The surface this nanobody covers is mostly helical, a patch of tyrosine, phenylalanine and small aliphatic side chains interspersed with polar groups and bordered by loops. It belongs to a CdiI immunity protein domain-containing protein from Brenneria.

Target sequence: MDDYPLLRNLIGAYFNQDIDIIAGTDSFEGQVEYYLADASEGFLRALTAEMDEFEARHPGELDDAFMQTFHPEVEIDDVGQFFADFRAIIQSKRNV

Starting nanobody: EVQLVESGGGLVQAGGSLRLSCVASGIITDNNFLAWYRQPPGNERDWVATIHKIFPTYADSVKGRFTVSRDNAKNTLYLQMNSLEPEDTATYYCWDAPRDIWGQGTLVTVSS

The two are predicted to dock like this:
Amino acid sequence: MDDYPLLRNLIGAYFNQDIDIIAGTDSFEGQVEYYLADASEGFLRALTAEMDEFEARHPGELDDAFMQTFHPEVEIDDVGQFFADFRAIIQSKRNV
Amino acid sequence: EVQLVESGGGLVQAGGSLRLSCVASGIITDNNFLAWYRQPPGNERDWVATIHKIFPTYADSVKGRFTVSRDNAKNTLYLQMNSLEPEDTATYYCWDAPRDIWGQGTLVTVSS
């Protein structure tokens, strides 16, 4: 439950120092779209549930908790904004 | 309906190897997020490894020793466990995150 397997895979395997090579683009939106390619609604629901849970458990300390939990190779300066931008892209896929 | 069935567990000496299988029944057209968990005796279930698309991720305690892989043609998830330690003793479960379904588990016992 507190393991966050989807977030651990996202940060460890995709959003690392090679994300531009992995996704074939420098754009954040393109990188997220690569990761979400062919994602089912069940996958999207599981991912957003992890983001929601992580935020709910770390009010006021989200950035520090994220760094201590996932140890990203590339720092994410504003984790709240990272999640918000990610959710916005998910929402746009559902509306199309 | 999709069900997951693990196999391959057993008794092994420390330093040994085992390969676990998790076979999905029925047709799966999912988006490739599968994971292995383990539950040591008397403890909570812990995450072990995940594979999404072609990209695996591992818990620190198993990194370098365990390898997760998938054969989509056979609807099977594998966990190759090398250099086993007594601390790896647990019931191992597979999990399909999008459908939130679990297998029944397979017991691995590592003797010292």

Each chain is numbered sequentially, without an antibody numbering scheme, and every substitution is in the binder. All structures and outcomes here are computed by a model rather than measured. Each mutant is made from, and compared with, the best design so far, called the reference.

Problem 1. Binder K53, in CDR2, lies against target Y14 and Y35 and hydrogen-bonds to the A37 backbone. Binder T57, also in CDR2, bonds to target N9, and binder P98, in CDR3, rests on target G42 and F43. What do K53E, T57S and P98R do together?

Solution. The mutant comes out far behind in the prediction. The model cannot place it reliably, so there are no new contacts to read. Reversing the charge at position 53 is a plausible cause, but no substitution is isolated.

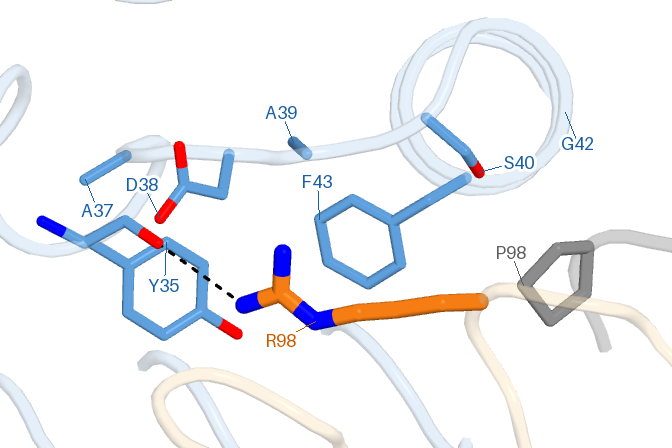
P98R near target S40, G42 and F43, with the old side chain gray, the new one orange and target residues blue. The close-ups each come from a single predicted structure, whose polar contacts are dashed; a bond that most other predictions lack is treated as absent in the text.

Problem 2. How does P98M alone fare, replacing the proline that meets target G42 and F43?

Solution. Computed binding goes down. Methionine touches target S40 instead. Binder N31 gains a hydrogen bond to target D38, but binder H52 leaves target F43 and binder K53 loses its bond to target A37. The long side chain may shift how CDR2 sits.

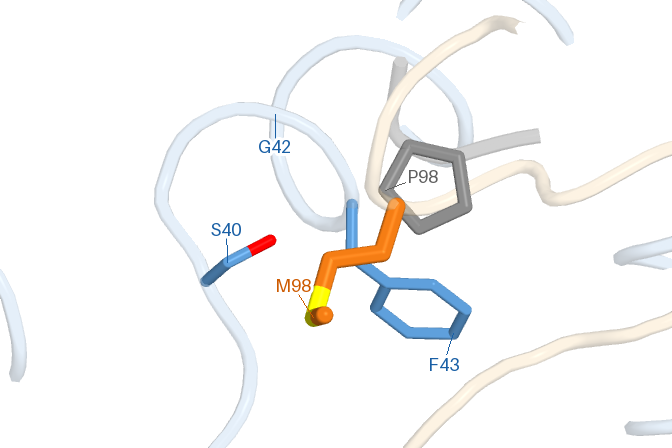
P98M with target S40, G42 and F43.

Problem 3. In the binder's CDR1, N31 touches target D38, and F33 nestles among target P5, L6, N9 and F43. What follows from N31R and F33Y plus K53E, at the lysine bonded to target A37?

Solution. The calculation strongly disfavors this mutant and finds no dependable binding mode. Glutamate cannot donate a hydrogen bond to a backbone carbonyl as lysine can, though the CDR1 substitutions could also be responsible.

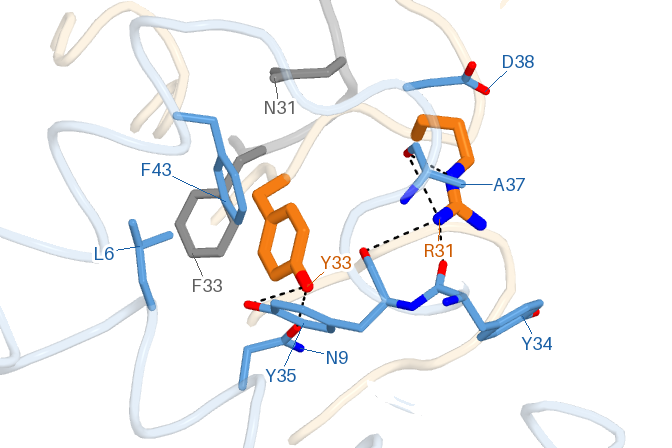
F33Y and N31R with target L6, N9, D38 and F43.

Problem 4. K53V and T57V put valines where the binder hydrogen-bonds to target A37 and N9, respectively. What is the effect?

Solution. This mutant is far inferior by the score, and its placement is uncertain. A valine side chain makes no hydrogen bonds, so losing either polar contact could contribute, as could the shorter reach at position 53.

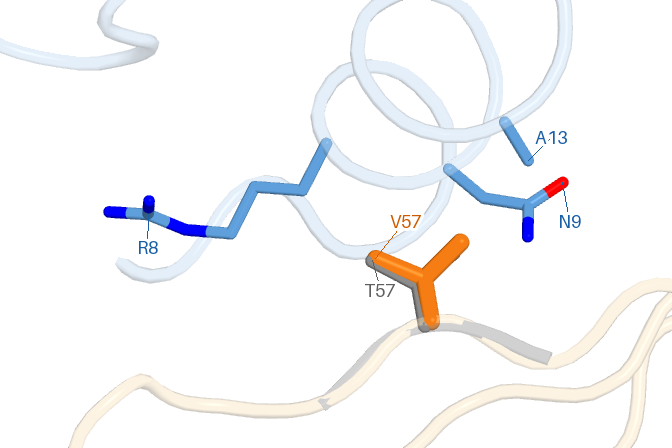
T57V, laid onto the reference pose, with target R8, N9 and A13.

Problem 5. Binder H52, in CDR2, bonds to target Y14 through both backbone and side chain, and leans on target Y35 and F43. What does H52N do?

Solution. Computed binding falls sharply, with no trustworthy complex to inspect. Asparagine is polar like histidine but smaller, which suggests that a ring filling the space by target Y35 and F43 matters.

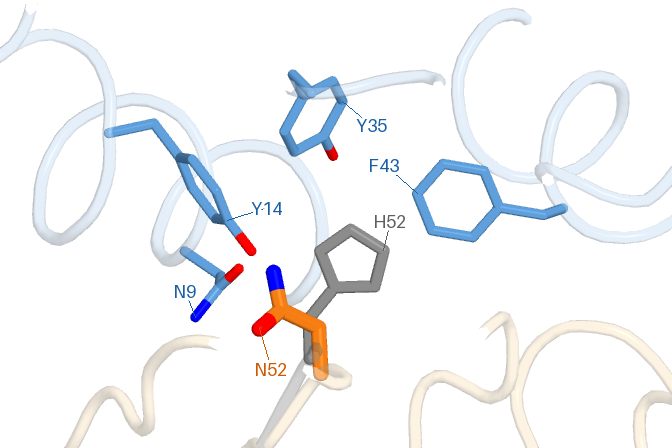
H52N, superimposed on the reference pose, with target Y14, Y35 and F43.

Problem 6. Binder F55, in CDR2, covers target A13, Y14, I22 and Y34 while its backbone bonds to target N9. How does F55G compare?

Solution. It lands far behind in the prediction, without a settled position on the target. Glycine removes the whole side chain and makes the loop more flexible, and either effect could be costly.

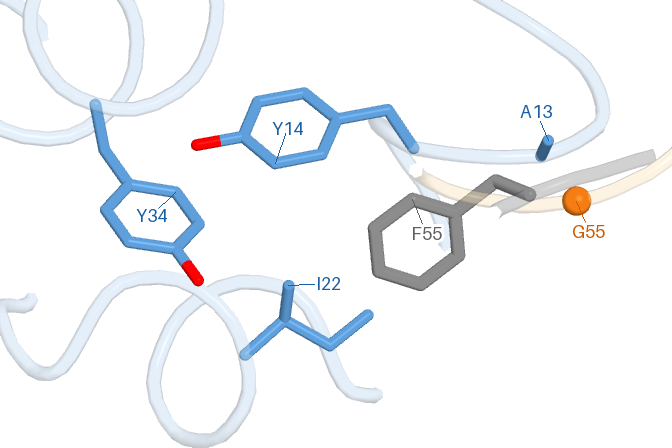
F55G with target A13, Y14, I22 and Y34.

Problem 7. H52F changes the ring beside target Y14, Y35 and F43, and A97I enlarges a CDR3 residue that only grazes target L6 and A46. What results?

Solution. The pair is heavily disfavored by the calculation, and no reliable contacts emerge. Isoleucine may crowd the interface, or the histidine's hydrogen bond may be missed in this setting. The mutant cannot separate these possibilities.

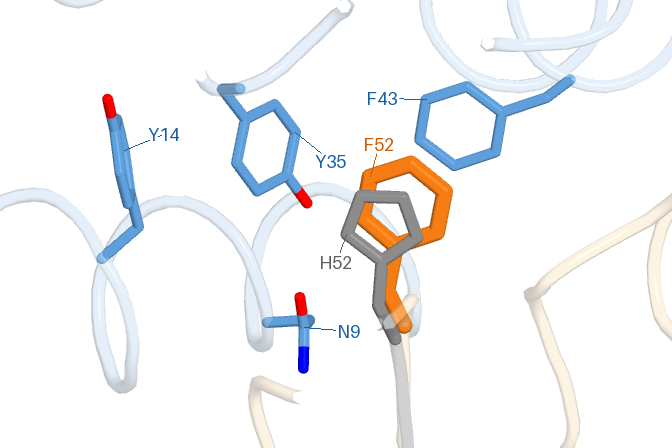
H52F with target N9, Y14, Y35 and F43.

Problem 8. Binder T50 and T57 both touch target N9, and binder H52 bonds to target Y14. How does CDR2 respond to T50M, H52L and T57H?

Solution. Computed binding drops steeply, and the arrangement of the chains is left in doubt. Added bulk around target N9 and the missing ring at binder position 52 are both candidate causes.

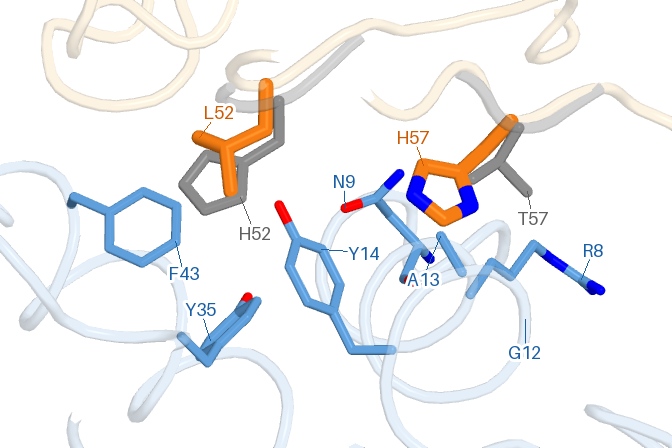
H52L and T57H, laid onto the reference pose, with target N9, Y14, Y35 and F43.

Problem 9. N31S alters the contact with target D38, F33I the ring on target P5, L6, N9 and F43, and K53I the lysine reaching target A37. Where does this mutant stand?

Solution. By the score it is much inferior, with no credible docked structure. Branched isoleucine mimics neither a flat ring nor an amine, so either replacement might explain the result, and N31S cannot be excluded.

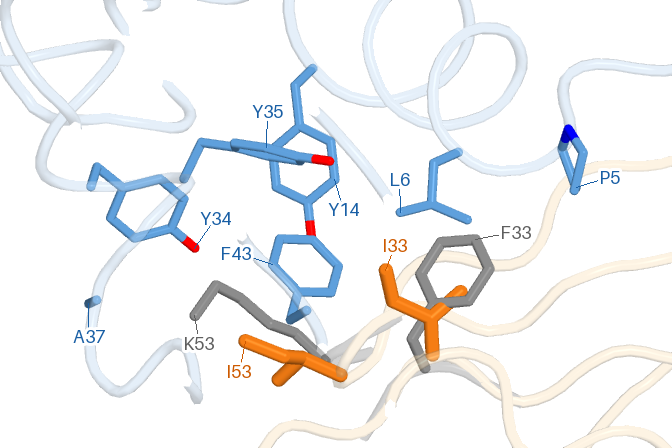
F33I and K53I, placed on the reference pose, with target P5, L6, Y14, Y35, A37 and F43.

Problem 10. K53M exchanges the lysine lying along target Y14 and Y35, and bonding to A37, for an uncharged chain of similar length. What happens?

Solution. The prediction puts it far behind and cannot locate it firmly. Methionine could presumably still lie against the tyrosines, so the lysine's charged, hydrogen-bonding tip appears important. The starting design remains the reference.

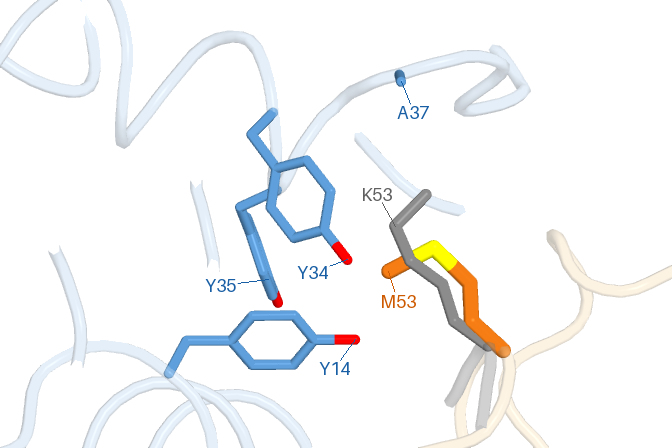
K53M, overlaid on the reference pose, with target Y14, Y34, Y35 and A37.

Problem 11. Consider H52F, at the histidine bonded to target Y14, with F55R, at the ring over target A13, Y14, I22 and Y34, and P98D, at the proline on target G42 and F43. What is their joint effect?

Solution. The mutant comes out ahead in the prediction, and all three substitutions enter the reference. Binder F52 keeps the backbone bond to target Y14 and the packing against Y35 and F43. Binder R55 still covers target A13, Y14 and I22, and adds a hydrogen bond to the A13 backbone. The backbones of binder I54 and R55 now bond to target Y14, and binder D98 bonds to target S40.

Arginine seems able to supply both a packing surface and a polar tip, while aspartate suits a serine hydroxyl, but no substitution can take sole credit. H52F also belongs to the disfavored mutant 7, so a poor combination need not rule out its parts.

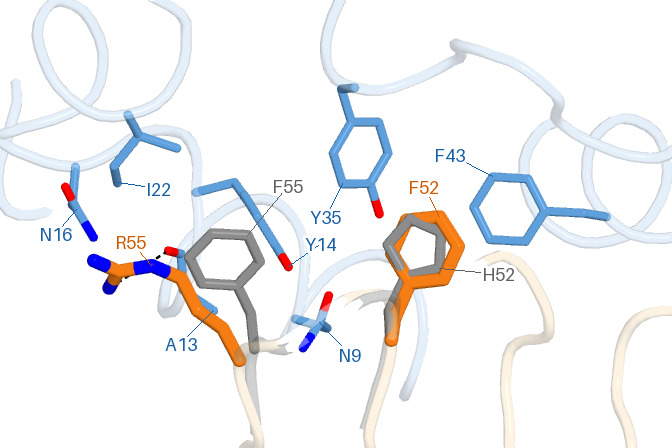
F55R and H52F with target A13, Y14, I22, Y35 and F43.

Problem 12. Binder A97 now just brushes target L6, G42 and A46. What does A97V bring?

Solution. Computed binding is about unchanged, and the reference stays. Valine makes contact with target L6, but binder W95 loses its own contact there, and binder K53 loses its bond to target A37. Gains and losses may cancel.

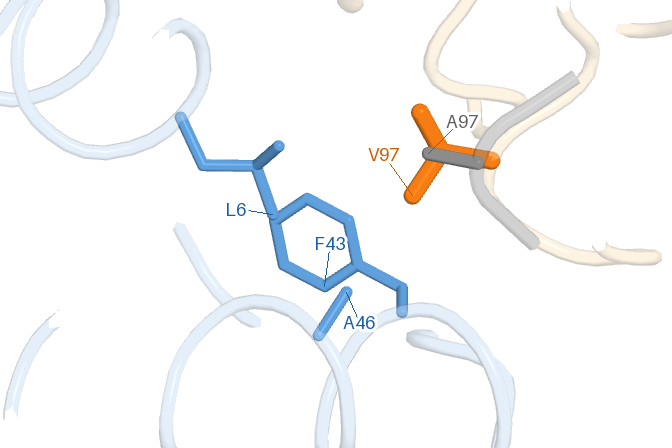
A97V with target L6, F43 and A46.

Problem 13. Binder I54, in CDR2, hydrogen-bonds through its backbone to target Y14. How does I54V fare?

Solution. It comes out roughly level in the prediction and is not kept. Valine makes the same bond, probably because a backbone contact depends little on a side-chain methyl group.

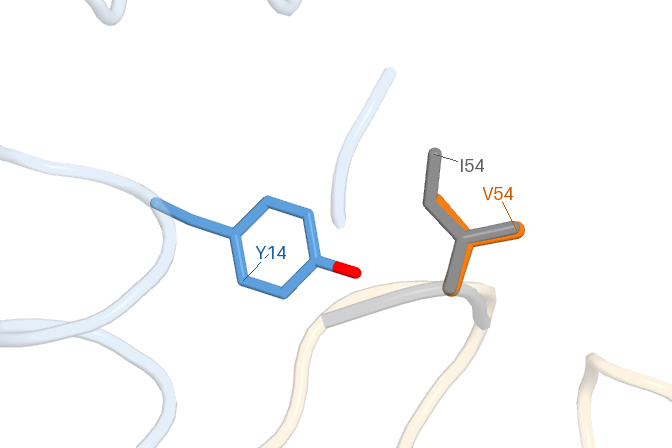
I54V beside target Y14.

Problem 14. F33K puts lysine where the binder's ring meets target P5, L6, N9 and F43. What is the outcome?

Solution. The calculation disfavors it by a wide margin and yields no convincing pose. This site is largely nonpolar, so the likely penalty is burying a charge while giving up aromatic packing.

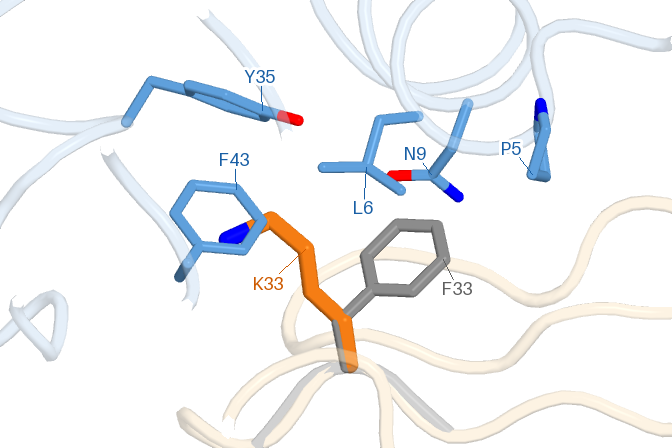
F33K, laid onto the reference pose, with target P5, L6, N9 and F43.

Problem 15. Binder T57 rests against target N9, and binder A97 is at the edge of contact with target L6, G42 and A46. What do T57Y and A97V do together?

Solution. Computed binding goes up, and both are carried forward. Tyrosine spreads across target R8, N9, G12 and A13, and valine takes over the contact with target L6 from binder W95. Binder T50 now hydrogen-bonds to target N9 and replaces binder W47 against target P5.

Since A97V alone makes little difference, T57Y probably drives the gain, perhaps with help from the valine. Target G12 has no side chain, which may leave a flat stretch of helix for the ring.

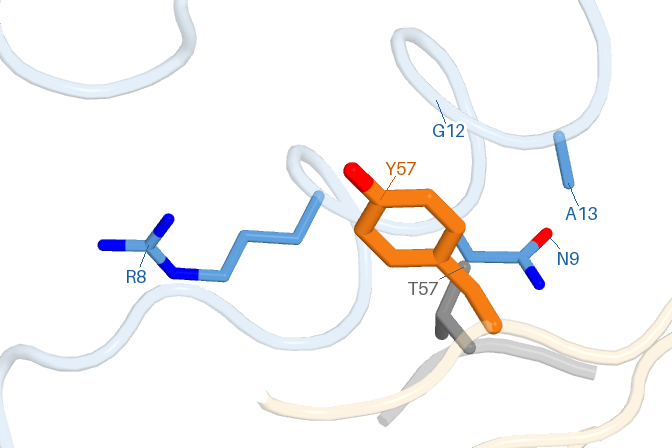
T57Y with target R8, N9, G12 and A13.

Problem 16. Y57E places a carboxylate where the tyrosine spans target R8, N9, G12 and A13. How does it compare?

Solution. It is inferior by the score, so tyrosine stays. Glutamate touches only target N9 and G12, with no salt bridge to R8, and binder T50 loses its bond to target N9. Broad coverage seems more useful here than a nearby opposite charge.

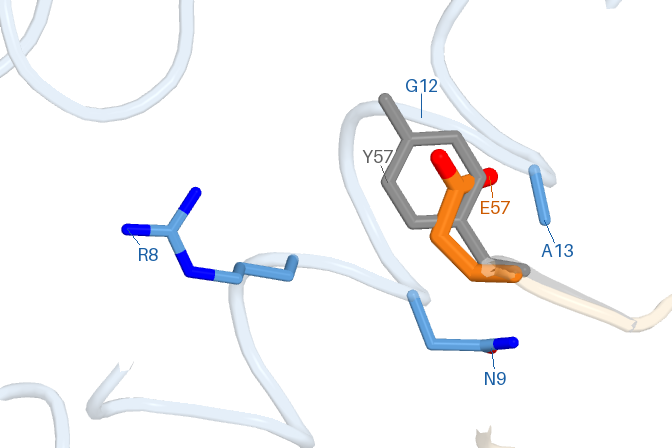
Y57E with target R8, N9, G12 and A13.

Problem 17. With binder Y57 and V97 in place, I54 still bonds through its backbone to target Y14. What does I54V do in this setting?

Solution. The calculation has no real preference, and isoleucine is retained. The bond persists and binder W47 regains contact with target P5. Again, the backbone appears to do the work at position 54.

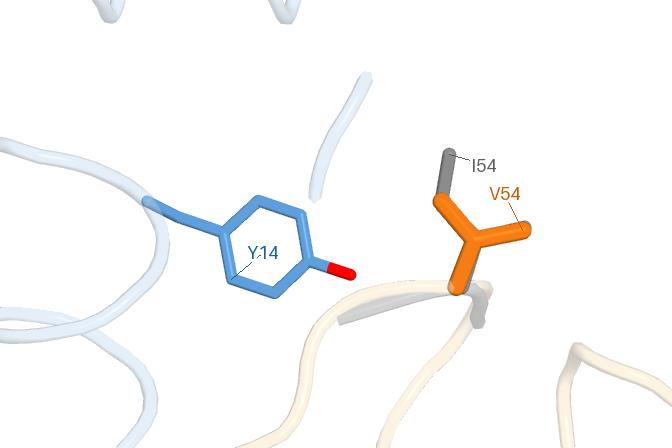
I54V with target Y14.

Problem 18. Binder I28, in CDR1, has no lasting contact with the target. What comes of I28A?

Solution. The mutant is favored by the calculation and becomes the reference. Alanine makes no consistent contact either. Binder K53 trades packing against target Y34 and Y35 for a bond to the Y35 backbone, binder D98 reaches target F43, and binder I54 loses its bond to target Y14. An indirect change in loop shape is possible, but the contacts do not explain the gain.

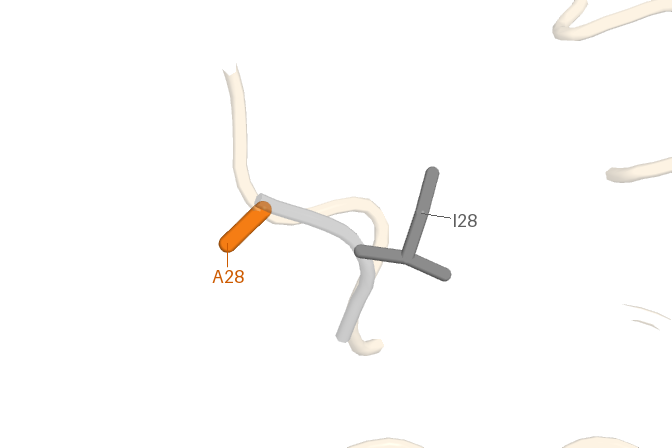
I28A, with no target residue near enough to be drawn.

Problem 19. Binder F33 sits on target P5, L6, N9 and F43, binder T50 bonds to target N9, and binder F52 meets target Y14, Y35 and F43. What do F33Y, T50S and F52R produce?

Solution. The mutant falls far behind in the prediction and is set aside. Binder Y33 bonds to the backbone of target P5, and binder S50 uses its own backbone to bond to target N9. Binder R52 keeps the ring's neighbors and bonds to the backbone of target Y35 and A37, while binder K53 loses those same bonds.

Arginine may displace the lysine, and burying polar groups may cost more than their new bonds repay, although the individual effects are not separated.

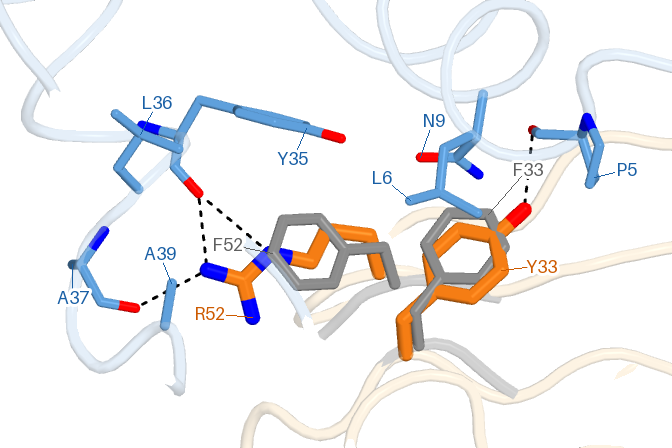
F52R and F33Y with target P5, L6, N9, Y35 and A37.

The best design is mutant 18, which carries I28A, H52F, F55R, T57Y, A97V and P98D. It is far ahead of the start in the prediction, and its interface is modelled with confidence.

Final sequence: EVQLVESGGGLVQAGGSLRLSCVASGIATDNNFLAWYRQPPGNERDWVATIFKIRPYYADSVKGRFTVSRDNAKNTLYLQMNSLEPEDTATYYCWDVDRDIWGQGTLVTVSS

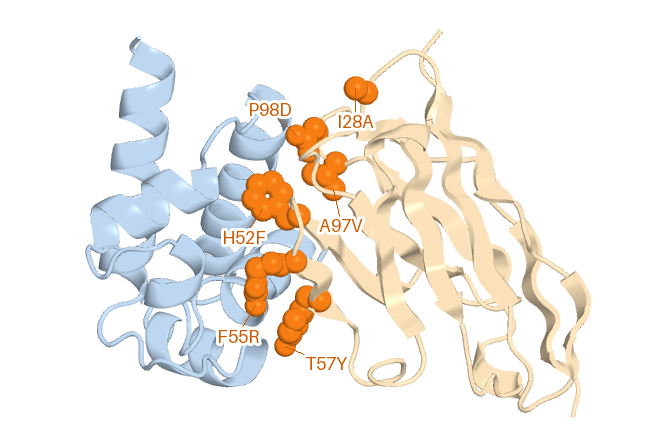
The whole final complex, with the target pale blue, the binder pale orange and side chains that differ from the start as orange spheres.

Against this target, the predictions favor a binder whose CDR2 carries most of the interface. They prefer a ring at binder position 52 against target Y14, Y35 and F43, and lysine at 53 to reach the target backbone at Y34, Y35 and A37. Binder position 55 does best with a large side chain over target A13, Y14 and I22, arginine in the best combination. Tyrosine at 57 covers the target helix around G12, alongside binder T50 bonding to target N9.

Outside CDR2, the favored design keeps phenylalanine at 33 on the nonpolar patch of target P5, L6 and F43, and has aspartate at 98 beside target S40. Its framework residues Y37 and W47 meet target D3. Alanine is preferred to isoleucine at binder position 28 for unclear reasons, while valine at 54 or 97 changes little by itself.

The predictions argue against removing the amine at 53, placing lysine at 33, shrinking 52 or 55, and using glutamate at 57 or methionine at 98. They also give no assurance that extra hydrogen bonds help when polar groups are pushed into the aromatic center of the interface.